# Minibinder design review: a DUF7290 domain-containing protein

The target was a DUF7290 domain-containing protein, and the surface covered by the binder consisted mostly of β-strands, bordered by loops and helical segments. The binder was a 94-residue minibinder.

Target sequence: MMSLKLHSMKNIITLNLDDERLIFLTVTDKNIEIANGPKTYCCPVKNWKRVTFLTLAERLKDIKLDLDVKDVQYIKNLIGYKLLR

Starting design: SNGPVAIEAKQSKDGTLIINVRSKVDKNLIVAALYRNKDGKLVFEAKTVPKRGTSSVTVKLDDSMETVTILVVAKPPKGEPKVVAEAVATIKKR

Backbone model:
């Protein structure tokens, strides 16, 4: 049995969606990731400007997040906000 | 430790990380273990922590895992989920 060193991680954002499902969003200098359990959408920051609302909606469906328009727009806006920082 | 939510994580010899959460909080919480998989993508496993109770999450480790982030989250009836406890386990290689 080995001891663990504990420290905090500060770039992870938790989101509660319509059905009380929990997902995690992370925005770093290099990558944007949206995790739905074992399924994750990853987009390099440099590619984000080409991601439209419709493209994001399709990629979220690929990770089993079939969200309504309002939720997809909320996620897109949140990512945009985090990138300006 | 002395807070309303305590996290303990132990790496066992059989290649697993065992995460134990004890809650003194009078509502259900969620414990999530987040890590990067073999493809380098952030993924998670999650389980309910019963109100005023305990829960255990076991993560099967592989060579690609360097850390596992542990978040304990409260979901209020209204508003965004709140992280009420967090820890990071650094995985030791053999």
């Amino acid at each position: 049995m080995m001891s663990l060193k504990l420290h905090s991680m500060k770039n992870i954002i938790t989101l509660n969606l319509d059905d009380e499902r929990l997902i995690f969003l992370t925005v770093t200098d290099k990558n944007i990731e949206i995790a739905n359990g074992p399924k994750t959408y990853c987009c390099p920051v440099k590619n984000w400007k080409r991601v439209t609302f419709l493209t994001l909606a399709e990629r979220l469906k690929d990770i089993k997040l079939d969200l309504d328009v309002k939720d997809v727009q909320y996620i897109k806006n949140l990512i945009g906000y985090k990138l300006l920082r | 430790s002395n807070g309303p939510v305590a996290i303990e994580a132990k790496q066992s010899k059989d290649g697993t990380l065992i995460i134990n959460v004890r809650s003194k909080v009078d509502k259900n919480l969620i414990v999530a273990a987040l890590y990067r998989n073999k493809d380098g993508k952030l993924v998670f496993e999650a389980k309910t922590v019963p109100k005023r109770g305990t829960s255990s999450v076991t993560v099967k480790l592989d060579d690609s895992m360097e850390t596992v982030t542990i978040l304990v989250v409260a979901k209020p009836p209204k508003g965004e989920p709140k992280v009420v406890a967090e820890a990071v386990a650094t995985i030791k290689k053999r």

In the starting model, the target's Leu22 and Phe24 formed a hydrophobic patch beneath binder strands 3, 4 and 6. Strand 4 also ran along the target from Glu33 to Thr40, while a binder loop lay near the target's Asn16.

All structures and outcomes here were computed, and none was measured by experiment. A script chose the mutations, and each design was compared with its parent, the best design up to that point.

## 1. V43L

V43L was expected to weaken the complex with the target. In the parent, Val43 on strand 4 rested against the target's Pro38. The leucine design could not be placed reliably, so its contacts were unknown. Leucine is longer and lacks the β-branching that suits valine to a strand, and either difference may have mattered. The mutation was dropped.

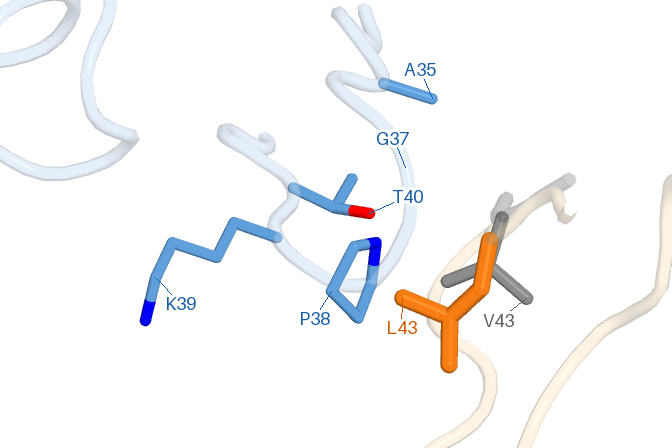
V43L near the target's Gly37, Pro38 and Thr40, with the old side chain in gray, the new one in orange and target residues in blue. Each close-up shows one of several predicted models, with close polar atoms joined by dashes; the text goes by what most predictions agree on, which may be fewer bonds.

## 2. L42K, P81D and V88T

Together, L42K, P81D and V88T appeared strongly unfavorable to predicted binding. The backbone of binder Leu42 had hydrogen-bonded to the target's Glu33 and Thr40. Loop residue Pro81 had lain against the target's Thr14, Leu15, Asn16 and Leu22, and Val88 on strand 7 against its His7.

No dependable binding arrangement emerged. Replacing proline with aspartate could have loosened the loop and put a charge beside hydrophobic groups, but the three effects could not be separated. None was kept.

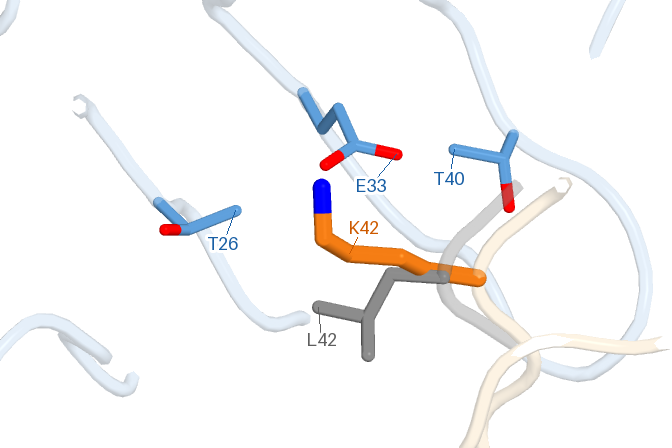
L42K beside the target's Thr26, Glu33 and Thr40, with the variant laid onto the parent's pose.

## 3. V88T

With V88T alone, computed binding came out about equal to the parent's. Threonine, similar to valine in shape but polar, gave up the target's His7 and only grazed Met9. Elsewhere, binder Val83 picked up His7, Glu86 met Met9, and Lys75 hydrogen-bonded to the backbone of the target's Asp18, while Pro81 lost Leu15.

These exchanges apparently balanced, and the parent was retained. The result pointed to L42K, P81D or the combination as the source of the previous design's loss.

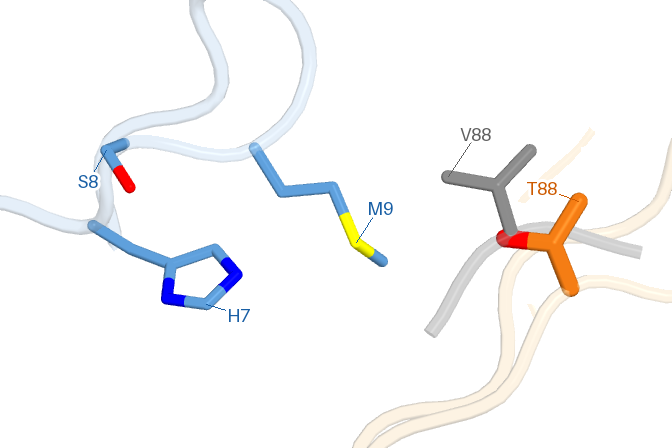
V88T beside the target's His7, Ser8 and Met9.

## 4. V43A

Swapping in V43A gave a weaker predicted binder, with no well-defined position on the target. Alanine offered less surface for the target's Pro38 and generally favors strands less than valine does. Since both a larger and a smaller side chain had fared worse, valine's size and branching probably suited this spot, and it stayed.

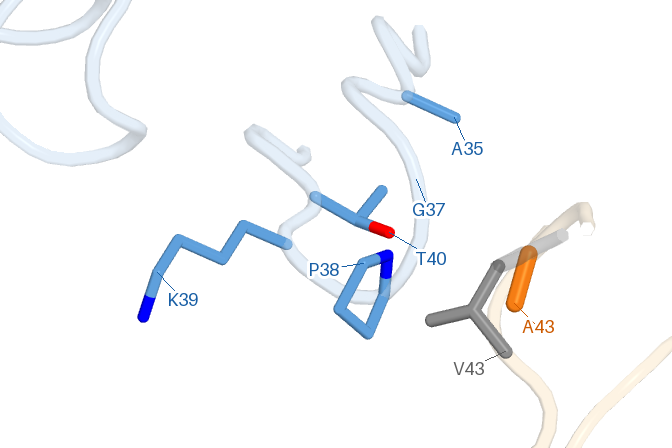
V43A near the target's Gly37, Pro38 and Thr40.

## 5. L42Y

L42Y was predicted to weaken the complex, and the model did not settle on a clear placement. Binder Leu42 had bonded to the target's Glu33 and Thr40 through its backbone, which tyrosine could in principle also have done. The parent's contacts therefore did not explain the loss, though the side chain may have helped position strand 4. The mutation was discarded.

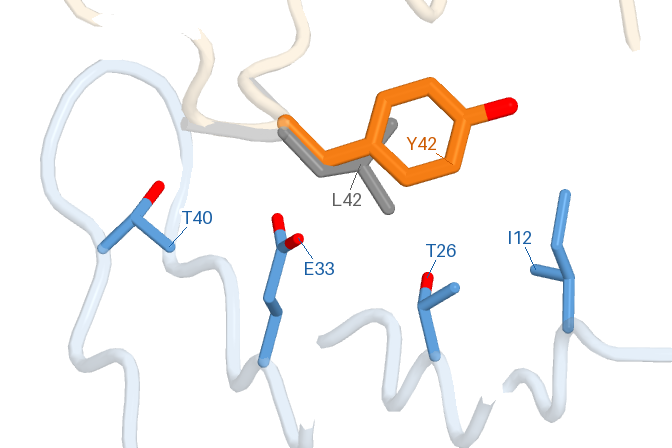
L42Y with the target's Ile12, Thr26, Glu33 and Thr40.

## 6. L42P

L42P, placed in the parent, seemed unfavorable to modelled binding, and its contacts could not be established. Proline lacks an amide hydrogen and distorts strands, a plausible problem where the binder's backbone bonded to the target's Glu33 and Thr40. That could not account for tyrosine, however. The broader inference was that leucine supported the local strand geometry better than either replacement, and it was retained.

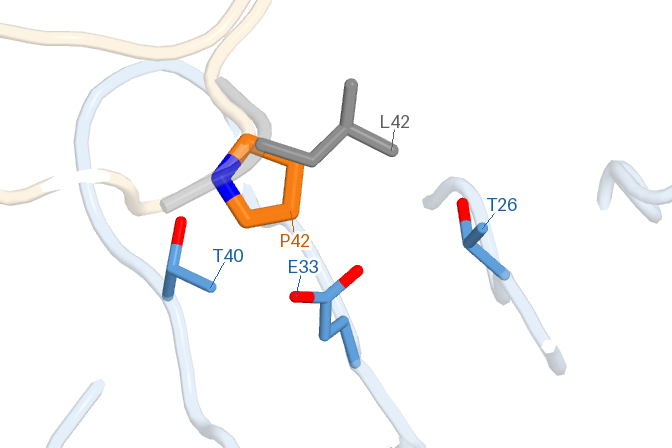
L42P beside the target's Thr26, Glu33 and Thr40.

## 7. A32V, F44M and A89I

With A32V, F44M and A89I, predicted binding came out far weaker than the parent's. Ala32 on strand 3 had sat against the target's Phe24. Binder Phe44 had touched the target's Ile23, Phe24, Ala35, Asn36 and Gly37, and formed a backbone-to-backbone hydrogen bond with Gly37. Ala89 had made no persistent contact.

The variant's placement was uncertain. Valine may have crowded Phe24, and flexible methionine may have filled the aromatic ring's space poorly, but no single mutation could be blamed. All were dropped.

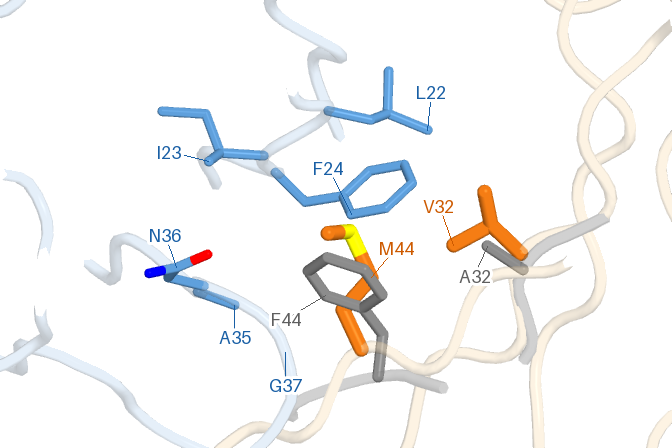
F44M and A32V near the target's Ile23, Phe24, Ala35 and Gly37, with the variant laid onto the parent's pose.

## 8. T90L

Introducing T90L left the design a weaker binder in the prediction, without a trustworthy model of the complex. Thr90 on strand 7 had not consistently touched the target, so contacts offered no explanation. An indirect effect of losing a polar, strand-favoring residue was possible. The parent stood.

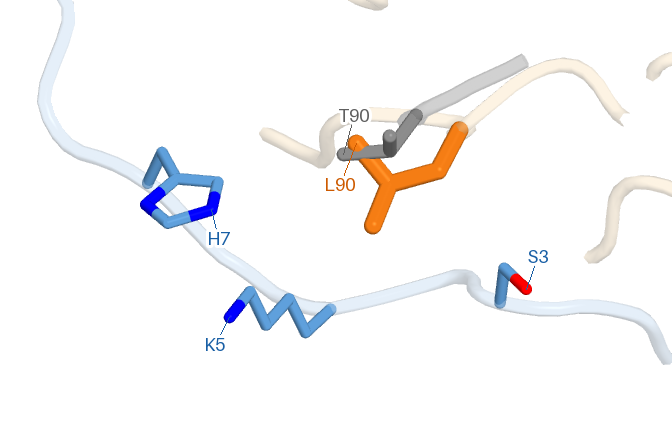
T90L with the target's Ser3, Lys5 and His7.

## 9. L71E

L71E was expected to leave the strength of the complex essentially unchanged. Leu71 on binder strand 6 had packed against the target's Phe24, whereas glutamate only brushed Ile12 and Phe24. The binder shifted on the target, and its Thr69 lost contact with Met9. Tolerance of a charged residue suggested that leucine's hydrophobic contact was dispensable here. With no gain, the mutation was not adopted.

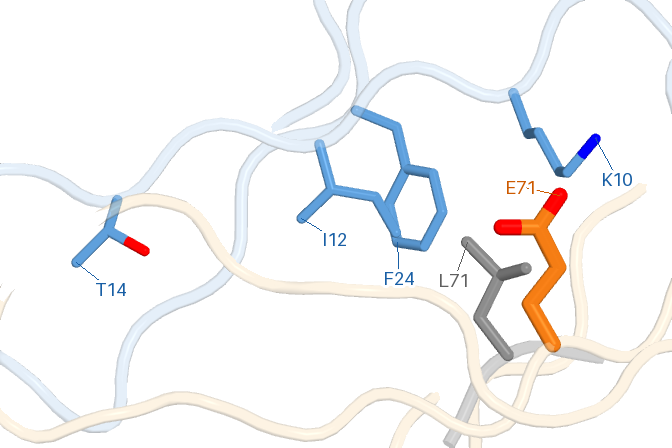
L71E among the target's Lys10, Ile12, Thr14 and Phe24.

## 10. R36M

R36M appeared highly unfavorable to computed binding. Arg36 on strand 3 had formed a salt bridge with the target's Glu33, which uncharged methionine could not reproduce. The variant had no reliable placement, consistent with that charge pair helping to anchor the binder. Arginine stayed.

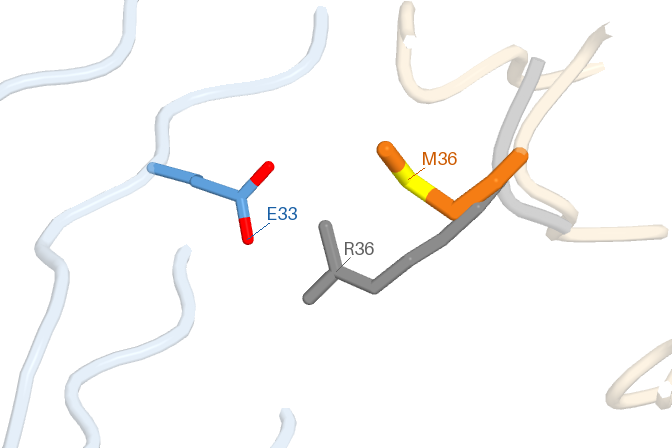
R36M beside the target's Glu33, with the variant laid onto the parent's pose.

## 11. P76K

With P76K, modelled binding came out far stronger than the parent's. Pro76 in the binder loop had made no lasting contact, and the lysine itself only skimmed the target's Asn16 and Asp19.

The larger changes were in its neighbors. Binder Lys75 traded packing on Asn16 for a backbone hydrogen bond to it. Lys78 gained packing on the target's Leu17 and a salt bridge with the target's Asp71, while Pro81 lost Leu22. Removing proline's constraint probably let the loop fit the target better, and the added positive charge may have suited the nearby aspartates. This design became the parent.

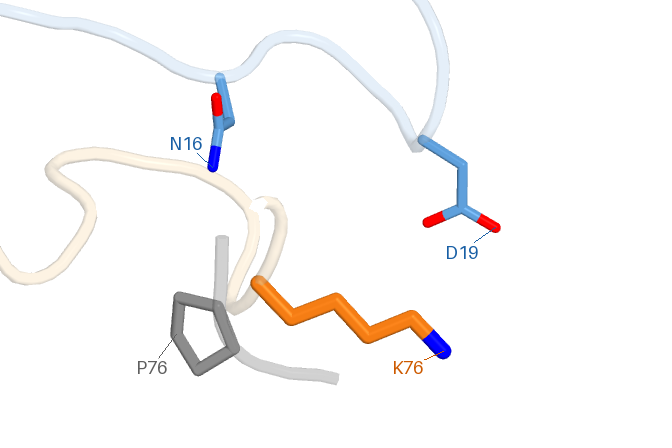
P76K beside the target's Asn16 and Asp19.

## 12. L71R, V83I and K93H

Swapping in L71R, V83I and K93H produced a much stronger predicted binder. Where binder Leu71 had packed against the target's Phe24, arginine hydrogen-bonded to the backbone of Met9 and Ile12, lay against Ile12, and hydrogen-bonded to Thr14. Binder Leu34 lost a contact with Ile12. Loop positions 83 and 93 had no stable target contacts before or after.

Arginine was the likeliest contributor, since its long side chain can donate hydrogen bonds to backbone carbonyls, which neither leucine's nor glutamate's can. It was never tested alone, however, and all three mutations were carried forward.

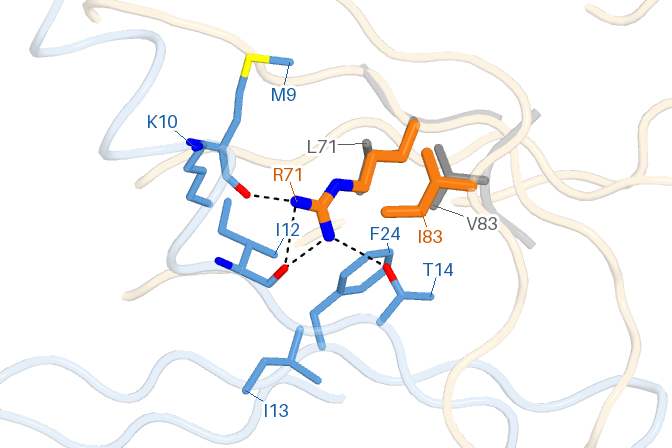
L71R and V83I with the target's Met9, Ile12, Thr14 and Phe24.

## 13. E86M

E86M was predicted to weaken the complex. Glu86 on strand 7 had lightly touched the target's Met9, and methionine made no regular contact despite being more hydrophobic. So marginal a contact did not readily explain the decline. The mutation was not kept.

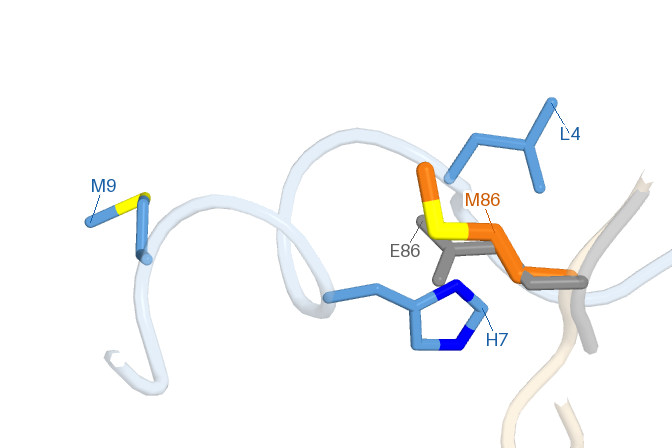
E86M near the target's Leu4, His7 and Met9.

## 14. F44Q

F44Q seemed severely unfavorable to predicted binding, and the binder could no longer be positioned with confidence. Polar, flexible glutamine replaced the ring that had fitted against the target's Ile23, Phe24 and Ala35 through Gly37. The backbone bond to Gly37 remained chemically possible, so lost side-chain packing was the more likely cause. This agreed with the earlier design containing F44M, and phenylalanine was retained.

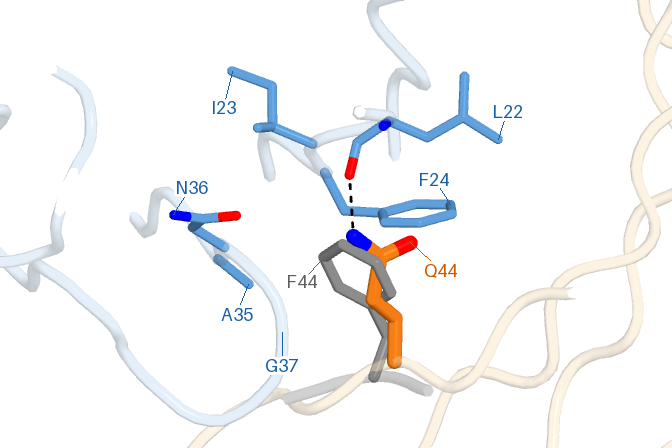
F44Q among the target's Leu22, Ile23, Phe24, Ala35, Asn36 and Gly37.

## 15. I30L, A74V and G79A

With I30L, A74V and G79A, computed binding came out much weaker than the parent's. On strand 3, Leu30 packed against the target's Leu22, which Ile30 had only grazed. In the binder loop, however, Ala74, Lys75 and Gly79 had each hydrogen-bonded through the backbone to the target's Asn16, and all these bonds disappeared. Val74 made no sustained contact, and Ala79 scarcely reached Asn16.

Binder Val73 also lost Thr14 and Leu22. A new backbone bond from Lys78 to Asn16 and packing of Pro81 on Leu15 apparently did not compensate. Bulkier loop residues may have disturbed the fit around Asn16, though no mutation was isolated. The set was dropped.

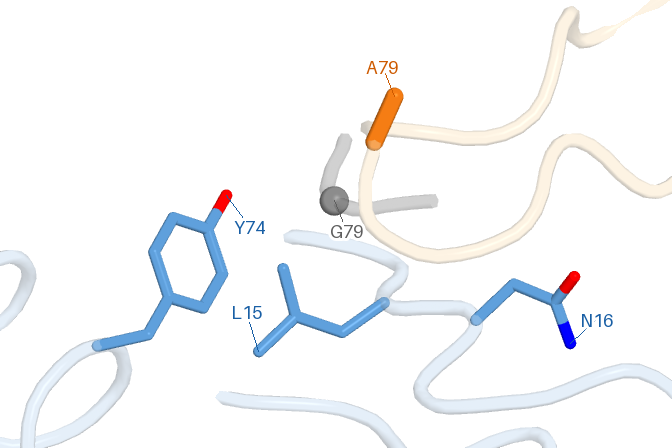
G79A beside the target's Leu15, Asn16 and Tyr74.

## 16. I30T

Introducing I30T gave a stronger binder in the prediction. Threonine packed against the target's Leu22, improving on isoleucine's glancing contact. Binder Phe44 also reached Leu22, and the backbone of Pro77 gained a hydrogen bond to the target's Asn16, although Val73 lost Leu22.

The smaller, still β-branched side chain may have let its neighbors settle more closely. Leu30 had also packed on Leu22, in a design that fared poorly, so that contact alone did not guarantee a gain. I30T was carried forward.

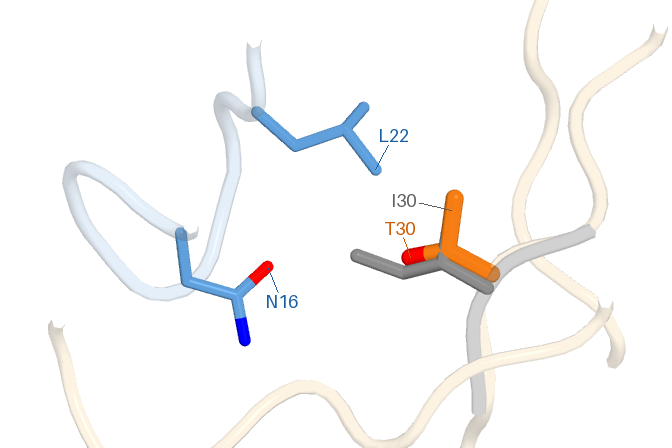
I30T with the target's Asn16 and Leu22.

## 17. L34Q, K41E and I70L

L34Q, K41E and I70L together were expected to weaken the complex greatly. Leu34 on strand 3 had rested on the target's Phe24, and Lys41 on strand 4 against its Thr40 and Cys42. Ile70 on strand 6 had made no consistent contact.

The variant yielded no credible placement. Glutamine may have weakened the hydrophobic cover over Phe24, and reversing the charge at position 41 may have been unfavorable near the target's Glu33. Their individual effects remained unknown, and none was kept.

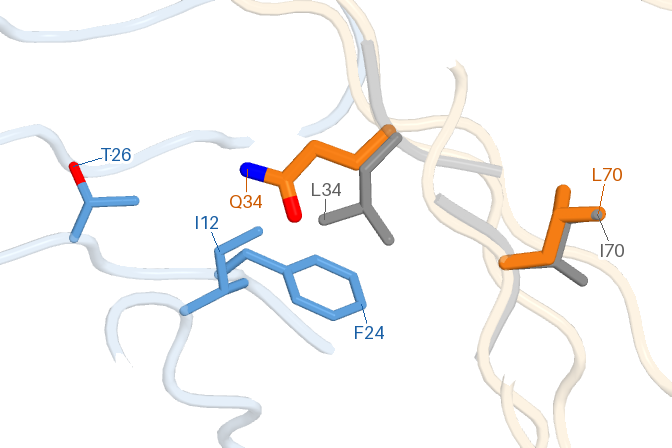
L34Q and I70L near the target's Ile12, Phe24 and Thr26, with the variant laid onto the parent's pose.

## What the predictions favored

The best design overall was design 16, carrying I30T, L71R, P76K, V83I and K93H. It was predicted to bind far better than the starting design, and its interface was modelled with confidence.

Final design: SNGPVAIEAKQSKDGTLIINVRSKVDKNLTVAALYRNKDGKLVFEAKTVPKRGTSSVTVKLDDSMETVTIRVVAKKPKGEPKIVAEAVATIKHR

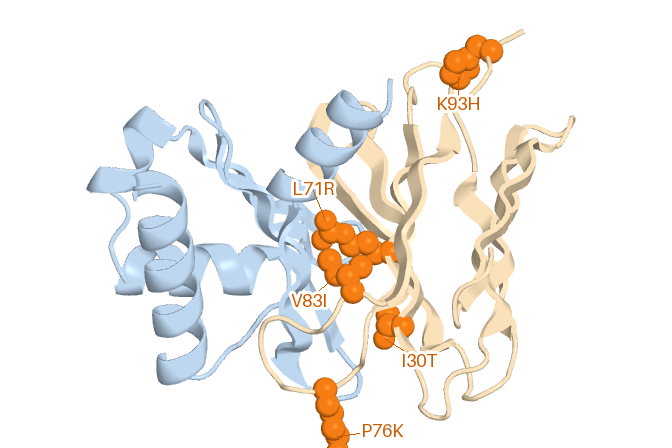
The final complex, with the target in pale blue, the binder in pale orange and side chains that differ from the start as orange spheres.

The predictions favored hydrophobic cover over the target's Leu22 and Phe24, with an aromatic ring at binder position 44, supported by Ala32, Leu34 and a compact threonine at 30. Along strand 4, they preferred Val43 against the target's Pro38 and leucine at 42, whose backbone bonded to Glu33 and Thr40.

Around that patch, they favored polar anchors. Binder Arg36 paired with the target's Glu33, and Lys78 with the target's Asp71. Binder Arg71 reached the backbone of Met9 and Ile12, although its benefit was seen only in combination. The binder loop did best with lysine in place of proline at 76 and with its backbone hydrogen-bonded to the target's Asn16.

The clearest things to avoid were removing the charge at binder position 36, making 44 polar and substituting 42 or 43. Enlarging Ala74 and Gly79 was suspect on the evidence of a combined design, and hydrophobic replacements at peripheral positions 86 and 90 both lowered predicted binding.